# Replacements in a minibinder against a Bacteroidia acyl-CoA thioesterase

Target, acyl-CoA thioesterase from Bacteroidia: MMKFNHSLPVQIRFNDTDPAQHVNNSVYQEYLDLGRLAYFRKVMGRTMVFNDLSLVIASIKIDFFKPVLLSDRIRVETRITTLGNKSLEMVQQVVRAGEEEPCAVGTTVLVCFDYRHQRSEVIPERWREKINRFEGAV

Starting binder: ETFAEAALEIANAPPDEDEEDFTEEEQLEDQLDFLQMMYDAAKRLGLDDPEQMRKLEEAIEKVKRELEELRNQ

Co-folded model of the target and the binder:
């Protein structure tokens, strides 16, 4: 069973919402985006902000197992599972509060990209060190 | 434990040793940018718990005031 060291709680609309209404697939992607944003800011901090390098999504696969209702309280769990030379793989889960089985699982490949020179680049050593510190050796 | 609390914890985290080269202005700009992105996403997704949205709004306004004060020194 995969262990996650990062979790972002997300409280879906509480009041006048129909509690039986399901979130659609694009909303799942937005939950994953939020979790990923929070993860990178937590793990790499400001070293992500003030340089020409960015991590750009090359692919996303999302598997849906259980519907999420608008009344649900959820969390998005995120971890990096593979740290390559110019790319990394990330796994995320959408899980209801109080449960362990995911409602959805996302697998994302990100590539380190230099916008100034318009090319992929090697992941900076300081990012690699921060990721390994947070996740243990990847 | 809430979305707003998690966002604030990340935004307010102390800088790591390899972040010491960033100016106070750069740090405040980064905080504002992150909080604004989280707030905008919360609104778009319908995360409409008034208490959470107000916490984020108050934090954003605080950072805006600090940034304005710094720029007016």
């Amino acid at each position: 069973m995969m262990k996650f060291n990062h979790s972002l709680p997300v409280q879906i609309r509480f009041n006048d919402t129909d509690p039986a209404q399901h979130v659609n697939n694009s909303v799942y992607q937005e939950y994953l985006d939020l979790g990923r944003l929070a993860y990178f800011r937590k793990v790499m901090g400001r070293t992500m902000v003030f340089n020409d390098l960015s991590l750009v999504i090359a692919s996303i696969k999302i598997d849906f197992f259980k519907p999420v209702l608008l009344s649900d309280r959820i969390r998005v769990e995120t971890r990096i599972t593979t740290l390559g030379n110019k790319s990394l793989e990330m796994v995320q889960q959408v899980v209801r509060a109080g449960e362990e089985e995911p409602c959805a699982v996302g697998t994302t490949v990100l590539v380190c990209f230099d916008y100034r020179h318009q090319r992929s680049e090697v992941i900076p050593e300081r990012w690699r060190e921060k990721i390994n510190r947070f996740e243990g050796a990847v | 434990e809430t979305f707003a609390e998690a966002a604030l914890e990340i935004a307010n985290a102390p800088p790591d040793e390899d972040e010491e080269d960033f100016t106070e202005e750069e740090q405040l700009e980064d905080q504002l940018d992150f909080l604004q992105m989280m707030y905008d996403a919360a609104k778009r997704l319908g995360l409409d718990d008034p208490e959470q949205m107000r916490k984020l709004e108050e934090a954003i306004e605080k950072v805006k005031r600090e940034l304005e004060e710094l720029r007016n020194q």

All structures and outcomes here came from computation, and none was measured.

## Thr2Ile/Gln27Asn

The binder's Thr2, near the N-terminus, only grazed target Pro9, while Gln27 in helix 2 lay against target Arg46. Thr2Ile/Gln27Asn left the design a weaker predicted binder, so the starting sequence remained the parent.

Ile2 made no more contact than threonine had, and Asn27 added a hydrogen bond to Arg46. Elsewhere, binder Leu45 lost touch with target Leu34, but the contacts did not clearly explain the decline.

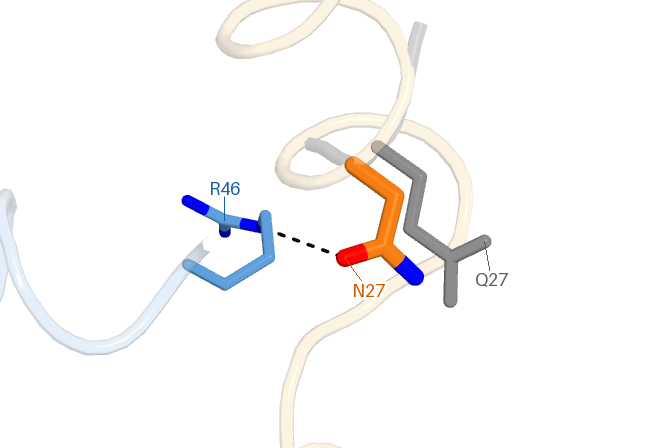
Gln27Asn beside target Arg46, with the old side chain in gray, the new one in orange and the target in blue. Only one of the repeated predictions is pictured each time, with dashes for its possible hydrogen bonds; the discussion ignores those that don't recur across predictions.

## Asp18Gly/Phe34Leu

Asp18, in the loop after the binder's first helix, formed a salt bridge with target Lys130, and Phe34 in helix 2 rested on target Leu37 and Arg41. The Asp18Gly/Phe34Leu mutant was one to drop, with far worse predicted binding.

It could not be placed reliably on the target. Leucine may have been too small to replace the ring, or glycine may have loosened the loop.

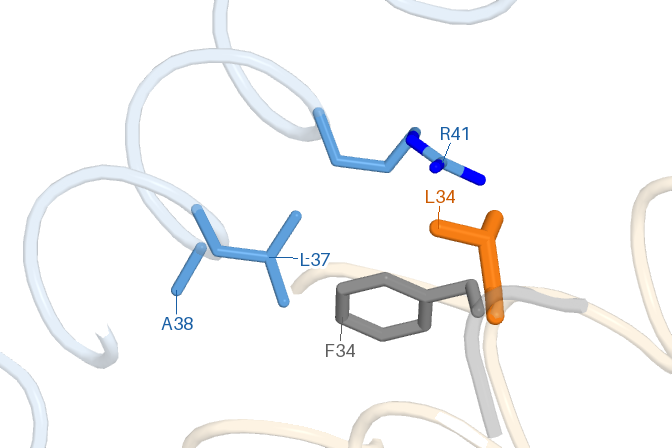
Phe34Leu overlaid on the parent's pose, with target Leu37, Ala38 and Arg41.

## Leu47Met

Binder Leu47, in the loop after helix 2, touched target Val10 and Gln11. Leu47Met was a gain for predicted binding, and this mutant became the parent.

Met47 kept those neighbors and also reached target Ile12, while binder Asp33 picked up a salt bridge to target Arg41. The longer, unbranched side chain probably followed this stretch of the target more easily while staying hydrophobic.

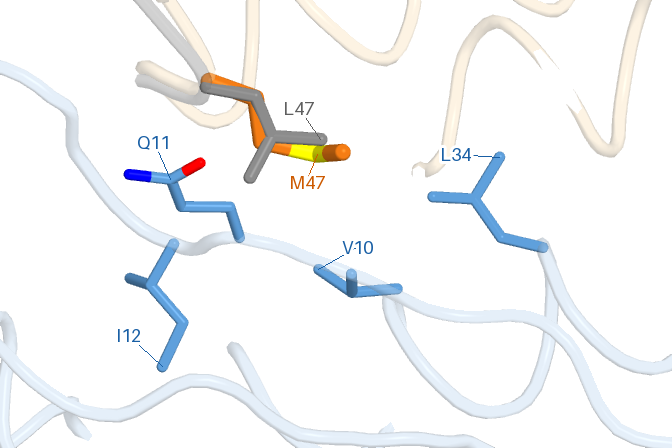
Leu47Met among target Val10, Gln11, Ile12 and Leu34.

## Glu1Phe/Ile10Asn

The binder's N-terminal Glu1 brushed target Pro9, and Ile10 in helix 1 sat against target Ala38, Arg41 and Lys42. With the binder modified through Glu1Phe/Ile10Asn, its predicted affinity fell sharply.

Phe1 settled onto Pro9. Asn10 stayed against Arg41 and hydrogen-bonded to it through the backbone, but gave up Ala38 and Lys42. A small polar amide was probably a poor match for an alanine and the hydrocarbon stems of basic side chains, although Phe1 may have shared the blame.

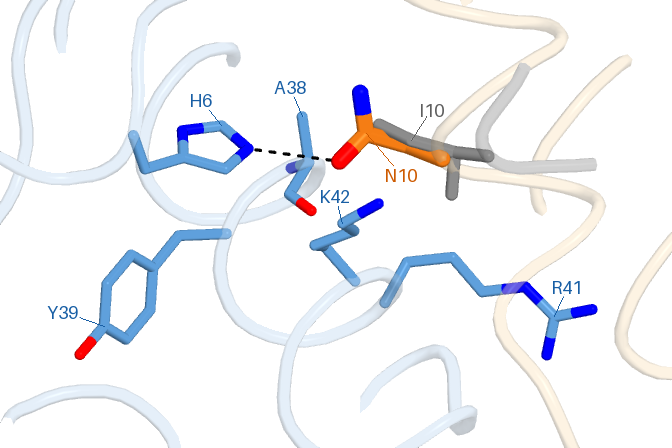
Ile10Asn with target Ala38, Arg41, Lys42 and nearby residues.

## Ile10Glu

The same binder isoleucine, lying on target Ala38, Arg41 and Lys42, was next replaced alone. When Ile10Glu was applied, predicted binding went down.

Glu10 touched Lys42 and made a backbone hydrogen bond to Arg41, but lost Ala38 and formed no salt bridge. Despite the positive charges nearby, this site seemed to prefer a hydrophobic side chain to an acid.

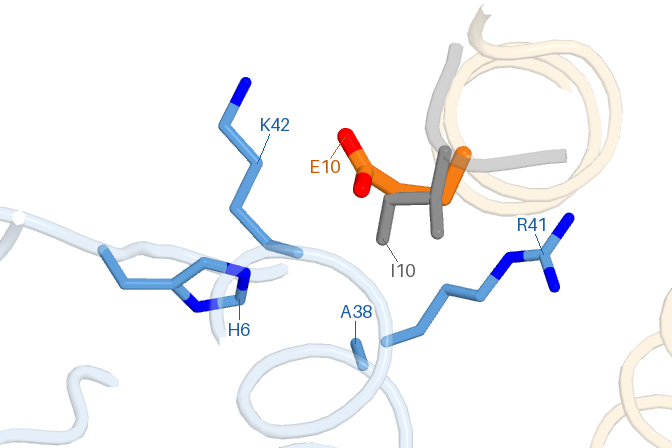
Ile10Glu with target His6, Ala38, Arg41 and Lys42.

## Asp18Ser

In the parent, loop residue Asp18 still paired with target Lys130. Asp18Ser had no appreciable effect on predicted binding and was not carried forward.

Ser18 hydrogen-bonded to the same lysine, and binder Asp21 gained a salt bridge with target Arg126. Either these made up for the lost ion pair, or it had contributed little.

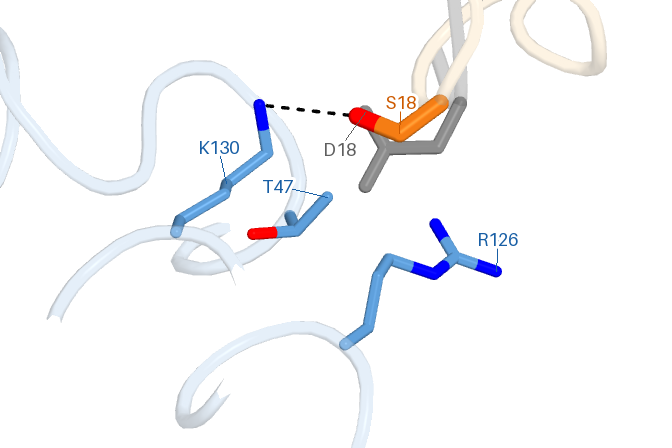
Asp18Ser with target Thr47, Arg126 and Lys130.

## Ala13Gln/Glu20Asp

Both positions lay in the loop after the binder's first helix, where Ala13 just reached target Arg46 and Glu20 had no lasting partner on the target. Ala13Gln/Glu20Asp left the design a stronger predicted binder, and the pair joined Leu47Met in the parent.

Gln13 leaned on target Lys42 and hydrogen-bonded to the target backbone at Arg41 and Lys42. The binder backbone at Ile10 and Ala11 also bonded to Arg41, and binder Asp21 paired with Arg46. In exchange, binder Asp18 lost its bridge to target Lys130, and binder Glu19 lost contacts with Arg46.

Asp20 still had no steady partner, so glutamine, with an amide on a chain long enough to reach the target backbone, was the likelier contributor. Neither replacement was tried alone, however.

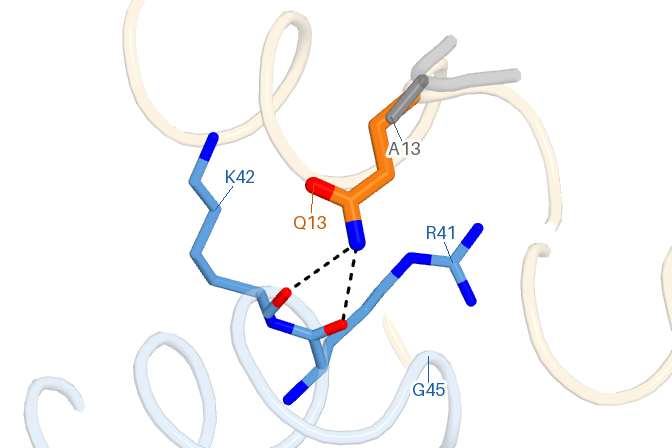
Ala13Gln with target Arg41, Lys42 and Gly45.

## Phe22Tyr/Leu45Glu

In the new parent, loop residue Phe22 lay against target Arg46, and Leu45 in helix 2 touched target Ile12, Val27 and Glu30. The Phe22Tyr/Leu45Glu mutant was a discard, predicted to bind far worse.

The binder shifted on the target. Tyr22 kept Arg46 and added target Phe50. Glu45 made a backbone hydrogen bond to target Arg13, but left Ile12 and Val27 and sat close to Glu30. Lost hydrophobic contact and repulsion between the acids were the most plausible causes.

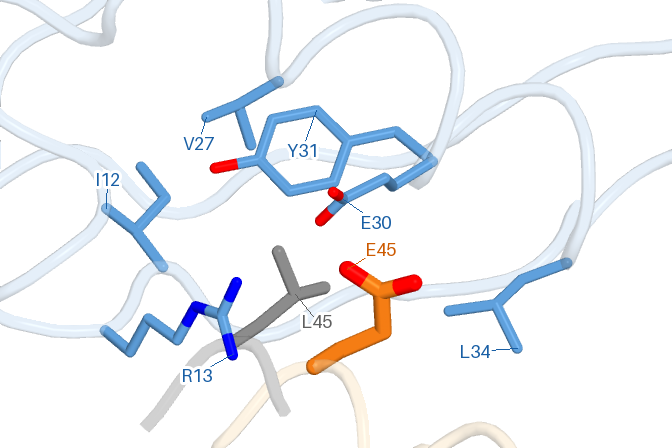
Leu45Glu with target Ile12, Arg13, Val27, Glu30 and their neighbors.

## Phe3Val/Asp21Ser

Phe3 in the binder's first helix covered target Leu8, Val10 and Leu34, while loop residue Asp21 bridged to target Arg46 and Arg126. Phe3Val/Asp21Ser was a large loss for predicted binding.

No dependable arrangement of the complex emerged. Valine probably could not span the hydrophobic patch, and serine had no charge to offer the arginines. Either could have been responsible.

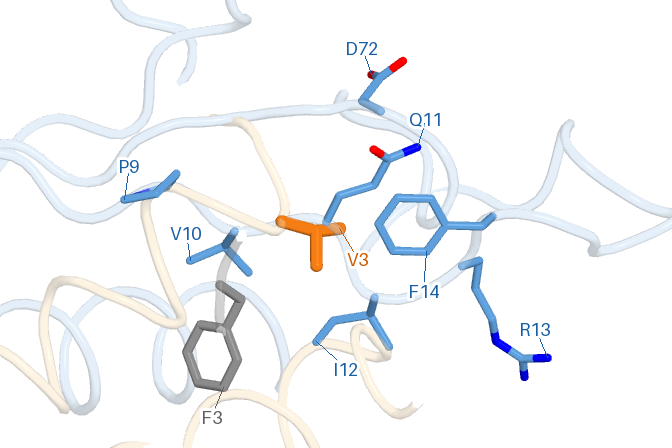
Phe3Val overlaid on the parent's pose, with target Pro9 through Phe14 and Asp72.

## Gln13Arg/Met38Glu

Binder loop residue Gln13 bonded to the target backbone at Arg41 and Lys42, and Met38 in helix 2 nestled among target Leu8, Leu34 and Leu37. Once the binder was modified through Gln13Arg/Met38Glu, its expected affinity dropped steeply.

Its placement was too uncertain to read contacts from. Burying a carboxylate among leucines would be costly, which made Glu38 the main suspect, though Arg13 may also have disrupted the bonds glutamine had made.

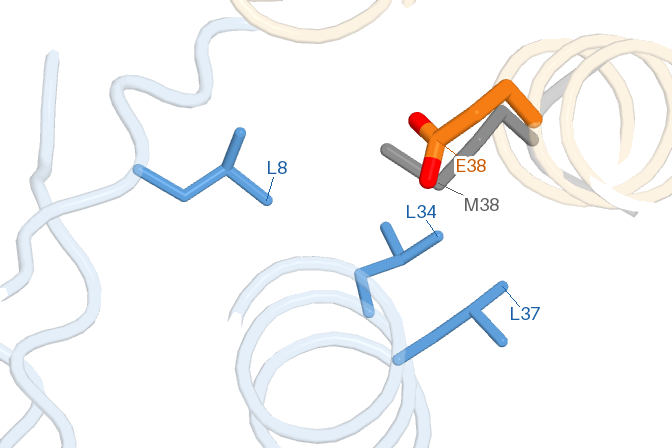
Met38Glu overlaid on the parent's pose, with target Leu8, Leu34 and Leu37.

## Glu26Thr/Phe34Met

In the binder's second helix, Glu26 made no consistent target contact, whereas Phe34 pressed on target Leu37, Ala38 and Arg41. When Glu26Thr/Phe34Met was applied, modelled binding went far down.

As with the Leu34 mutant, no trustworthy pose was found. Together these results suggested that binder position 34 needed the broad aromatic ring, although each mutant carried a second replacement.

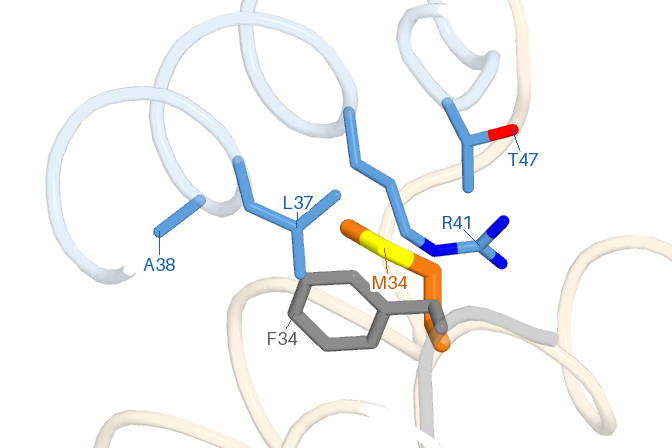
Phe34Met overlaid on the parent's pose, with target Leu37, Ala38, Arg41 and Thr47.

## Met37Phe

Binder Met37, in helix 2, touched target Leu37 and Thr47. Met37Phe weakened predicted binding.

Phe37 kept the leucine but lost Thr47, and the contacts of the binder's long loop rearranged. A rigid ring probably could not reach across this site as flexible methionine had.

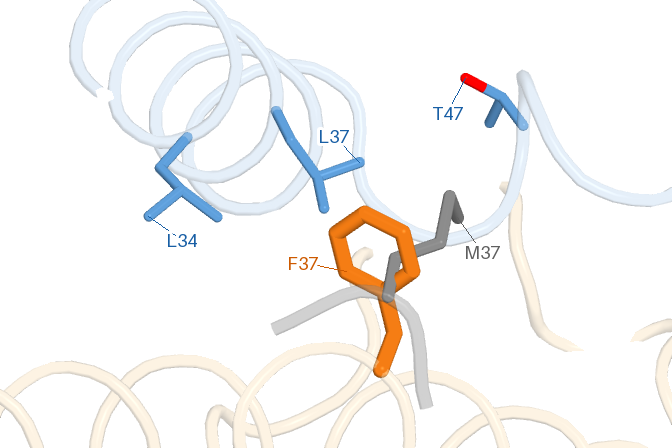
Met37Phe with target Leu34, Leu37 and Thr47.

## Ala11Tyr

Ala11, in the binder's first helix, hydrogen-bonded through its backbone to target Arg41. Ala11Tyr left the design a much weaker predicted binder.

Tyr11 found no stable contact. The backbone bonds from binder positions 10 and 11 to Arg41 disappeared, as did the bond from binder Asp30 to the backbone of target Thr47. The bulky ring may have disturbed how the helix sat against the target.

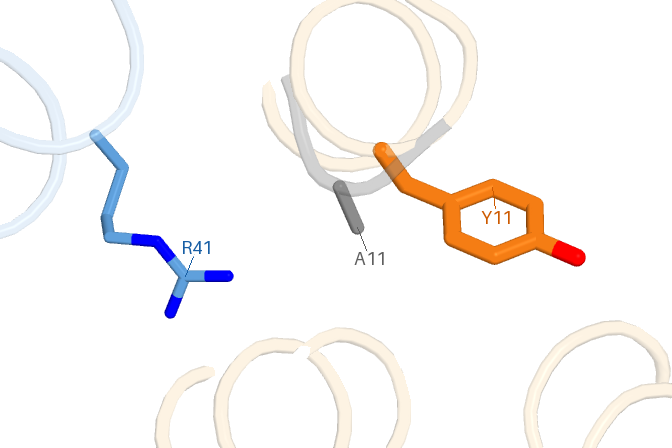
Ala11Tyr beside target Arg41.

## Phe3Leu/Asp21Glu

These conservative replacements involved binder Phe3, on target Leu8, Val10 and Leu34, and binder Asp21, paired with target Arg46 and Arg126. The Phe3Leu/Asp21Glu mutant was one to drop, as it was predicted to bind worse.

Leu3 held only Leu8, and Glu21 merely grazed Arg126 despite keeping the charge. The loss was milder than with Phe3Val/Asp21Ser, consistent with size mattering at position 3, although position 21 differed too.

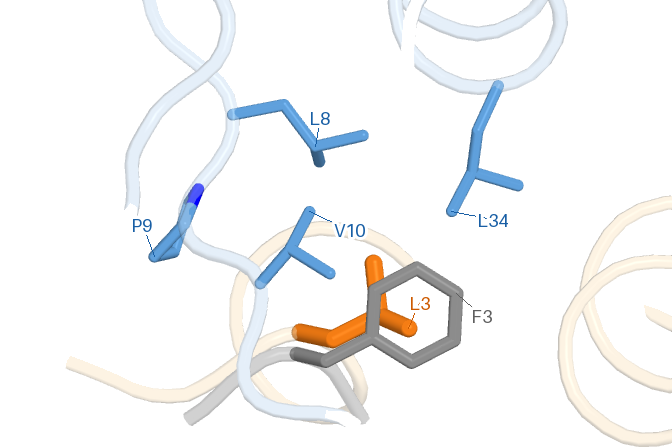
Phe3Leu with target Leu8, Pro9, Val10 and Leu34.

## Ala11Val/Ala41Trp

Binder Ala11 offered its backbone to target Arg41, and binder Ala41 in helix 2 touched target Leu34. Ala11Val/Ala41Trp was a loss for computed binding.

Trp41 hydrogen-bonded to target Glu30 and spread over target Asp33, Leu34 and Leu37, while Val11 had no steady contact. Valine, which is less suited to helices than alanine, may have outweighed a useful tryptophan, or the large ring may itself have been a burden.

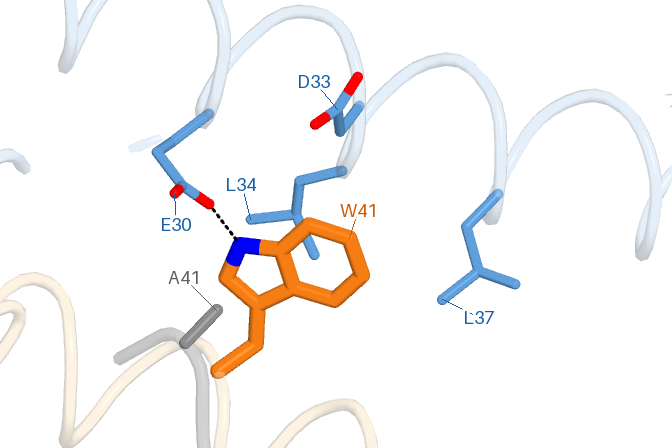
Ala41Trp with target Glu30, Asp33, Leu34 and Leu37.

## Asp18Tyr

In this parent, loop residue Asp18 no longer had a regular partner on the target. With the binder modified through Asp18Tyr, its predicted affinity held about steady, and the parent was kept.

Tyr18 lay along target Arg126, Glu129 and Lys130, with hydrogen bonds to Arg126 and Glu129. Meanwhile, binder Ile10 and Ala11 lost their backbone bonds to target Arg41, and binder Asp21 let go of target Arg46. Gains and losses may have cancelled, but the result also cautioned against blaming other declines on those bonds alone.

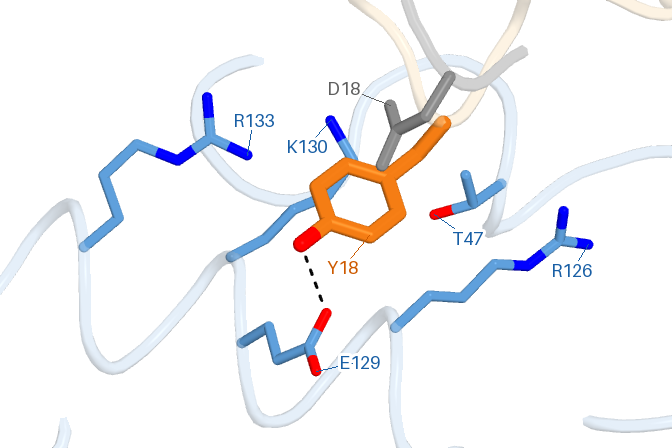
Asp18Tyr with target Thr47, Arg126, Glu129, Lys130 and Arg133.

## Ala11Tyr/Arg44His

Binder Arg44 in helix 2 formed a salt bridge with target Glu30, and the backbone of binder Ala11 bonded to target Arg41. When Ala11Tyr/Arg44His was applied, expected binding went down sharply.

His44 made a hydrogen bond to Glu30 in place of the ion pair, and Tyr11 again found no partner. Since Ala11Tyr alone had produced a large loss, the effect of histidine remained unknown.

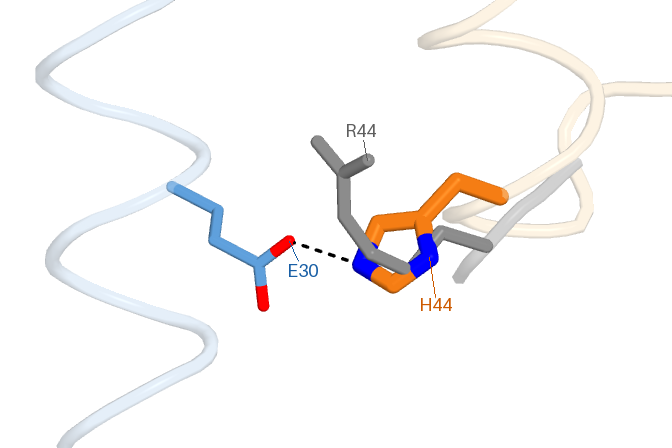
Arg44His beside target Glu30.

## Glu1Leu/Met38Phe

The binder's terminal Glu1 skimmed target Pro9, while Met38 in helix 2 fitted between target Leu8, Leu34 and Leu37. Glu1Leu/Met38Phe greatly weakened predicted binding.

Leu1 stayed at the fringe, and Phe38 lost Leu37. The binder moved, and its Phe3 came away from Leu8 and Leu34. The ring was probably the wrong shape for the space methionine had filled and displaced its neighbors, though it was not tested alone.

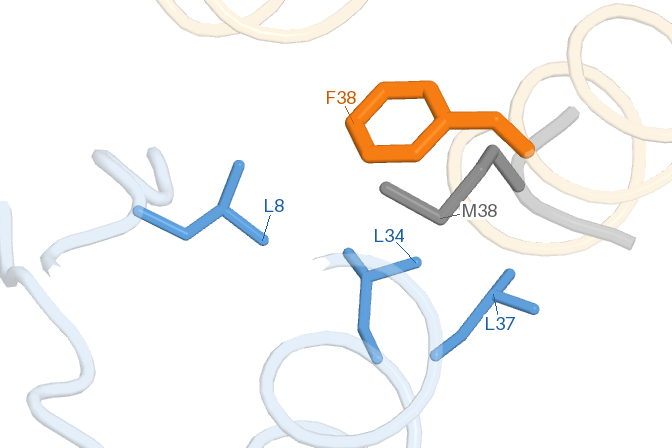
Met38Phe with target Leu8, Leu34 and Leu37.

## The final design and what the target wants

The best design carried Ala13Gln/Glu20Asp/Leu47Met. It had a confidently modelled interface and was predicted to bind better than the starting binder.

Final sequence: ETFAEAALEIANQPPDEDEDDFTEEEQLEDQLDFLQMMYDAAKRLGMDDPEQMRKLEEAIEKVKRELEELRNQ

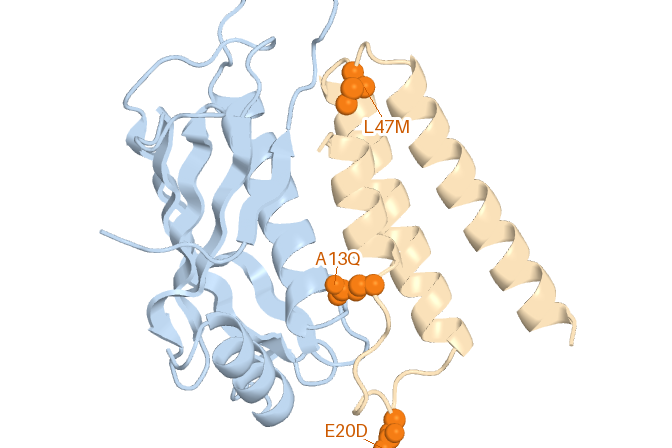
The final complex, with the target in pale blue, the binder in pale orange and the Ala13Gln/Glu20Asp/Leu47Met side chains as orange spheres.

The predictions favored a closely fitted hydrophobic center, with binder Phe3, Ile10, Phe34, Met37 and Met38 covering target Leu8, Val10, Leu34, Leu37 and Ala38. Shape appeared to matter, with aromatic rings preferred at binder positions 3 and 34, flexible methionines at 37 and 38, and nonpolar side chains at 10 and 45. The evidence for positions 3, 34, 38 and 45 came only from paired replacements.

The predicted gains came from the binder's loops: methionine at 47, next to target Ile12, and glutamine at 13, which reached the target backbone and arrived together with Asp20. Binder Asp16, Glu19, Asp21 and Asp30 met the target's basic residues, and binder Arg44 met its Glu30, while position 18 tolerated both serine and tyrosine.

The predictions disfavored polar or acidic residues at the hydrophobic positions, smaller substitutes for Phe3 and Phe34, rings in place of Met37 and Met38, and added bulk at Ala11.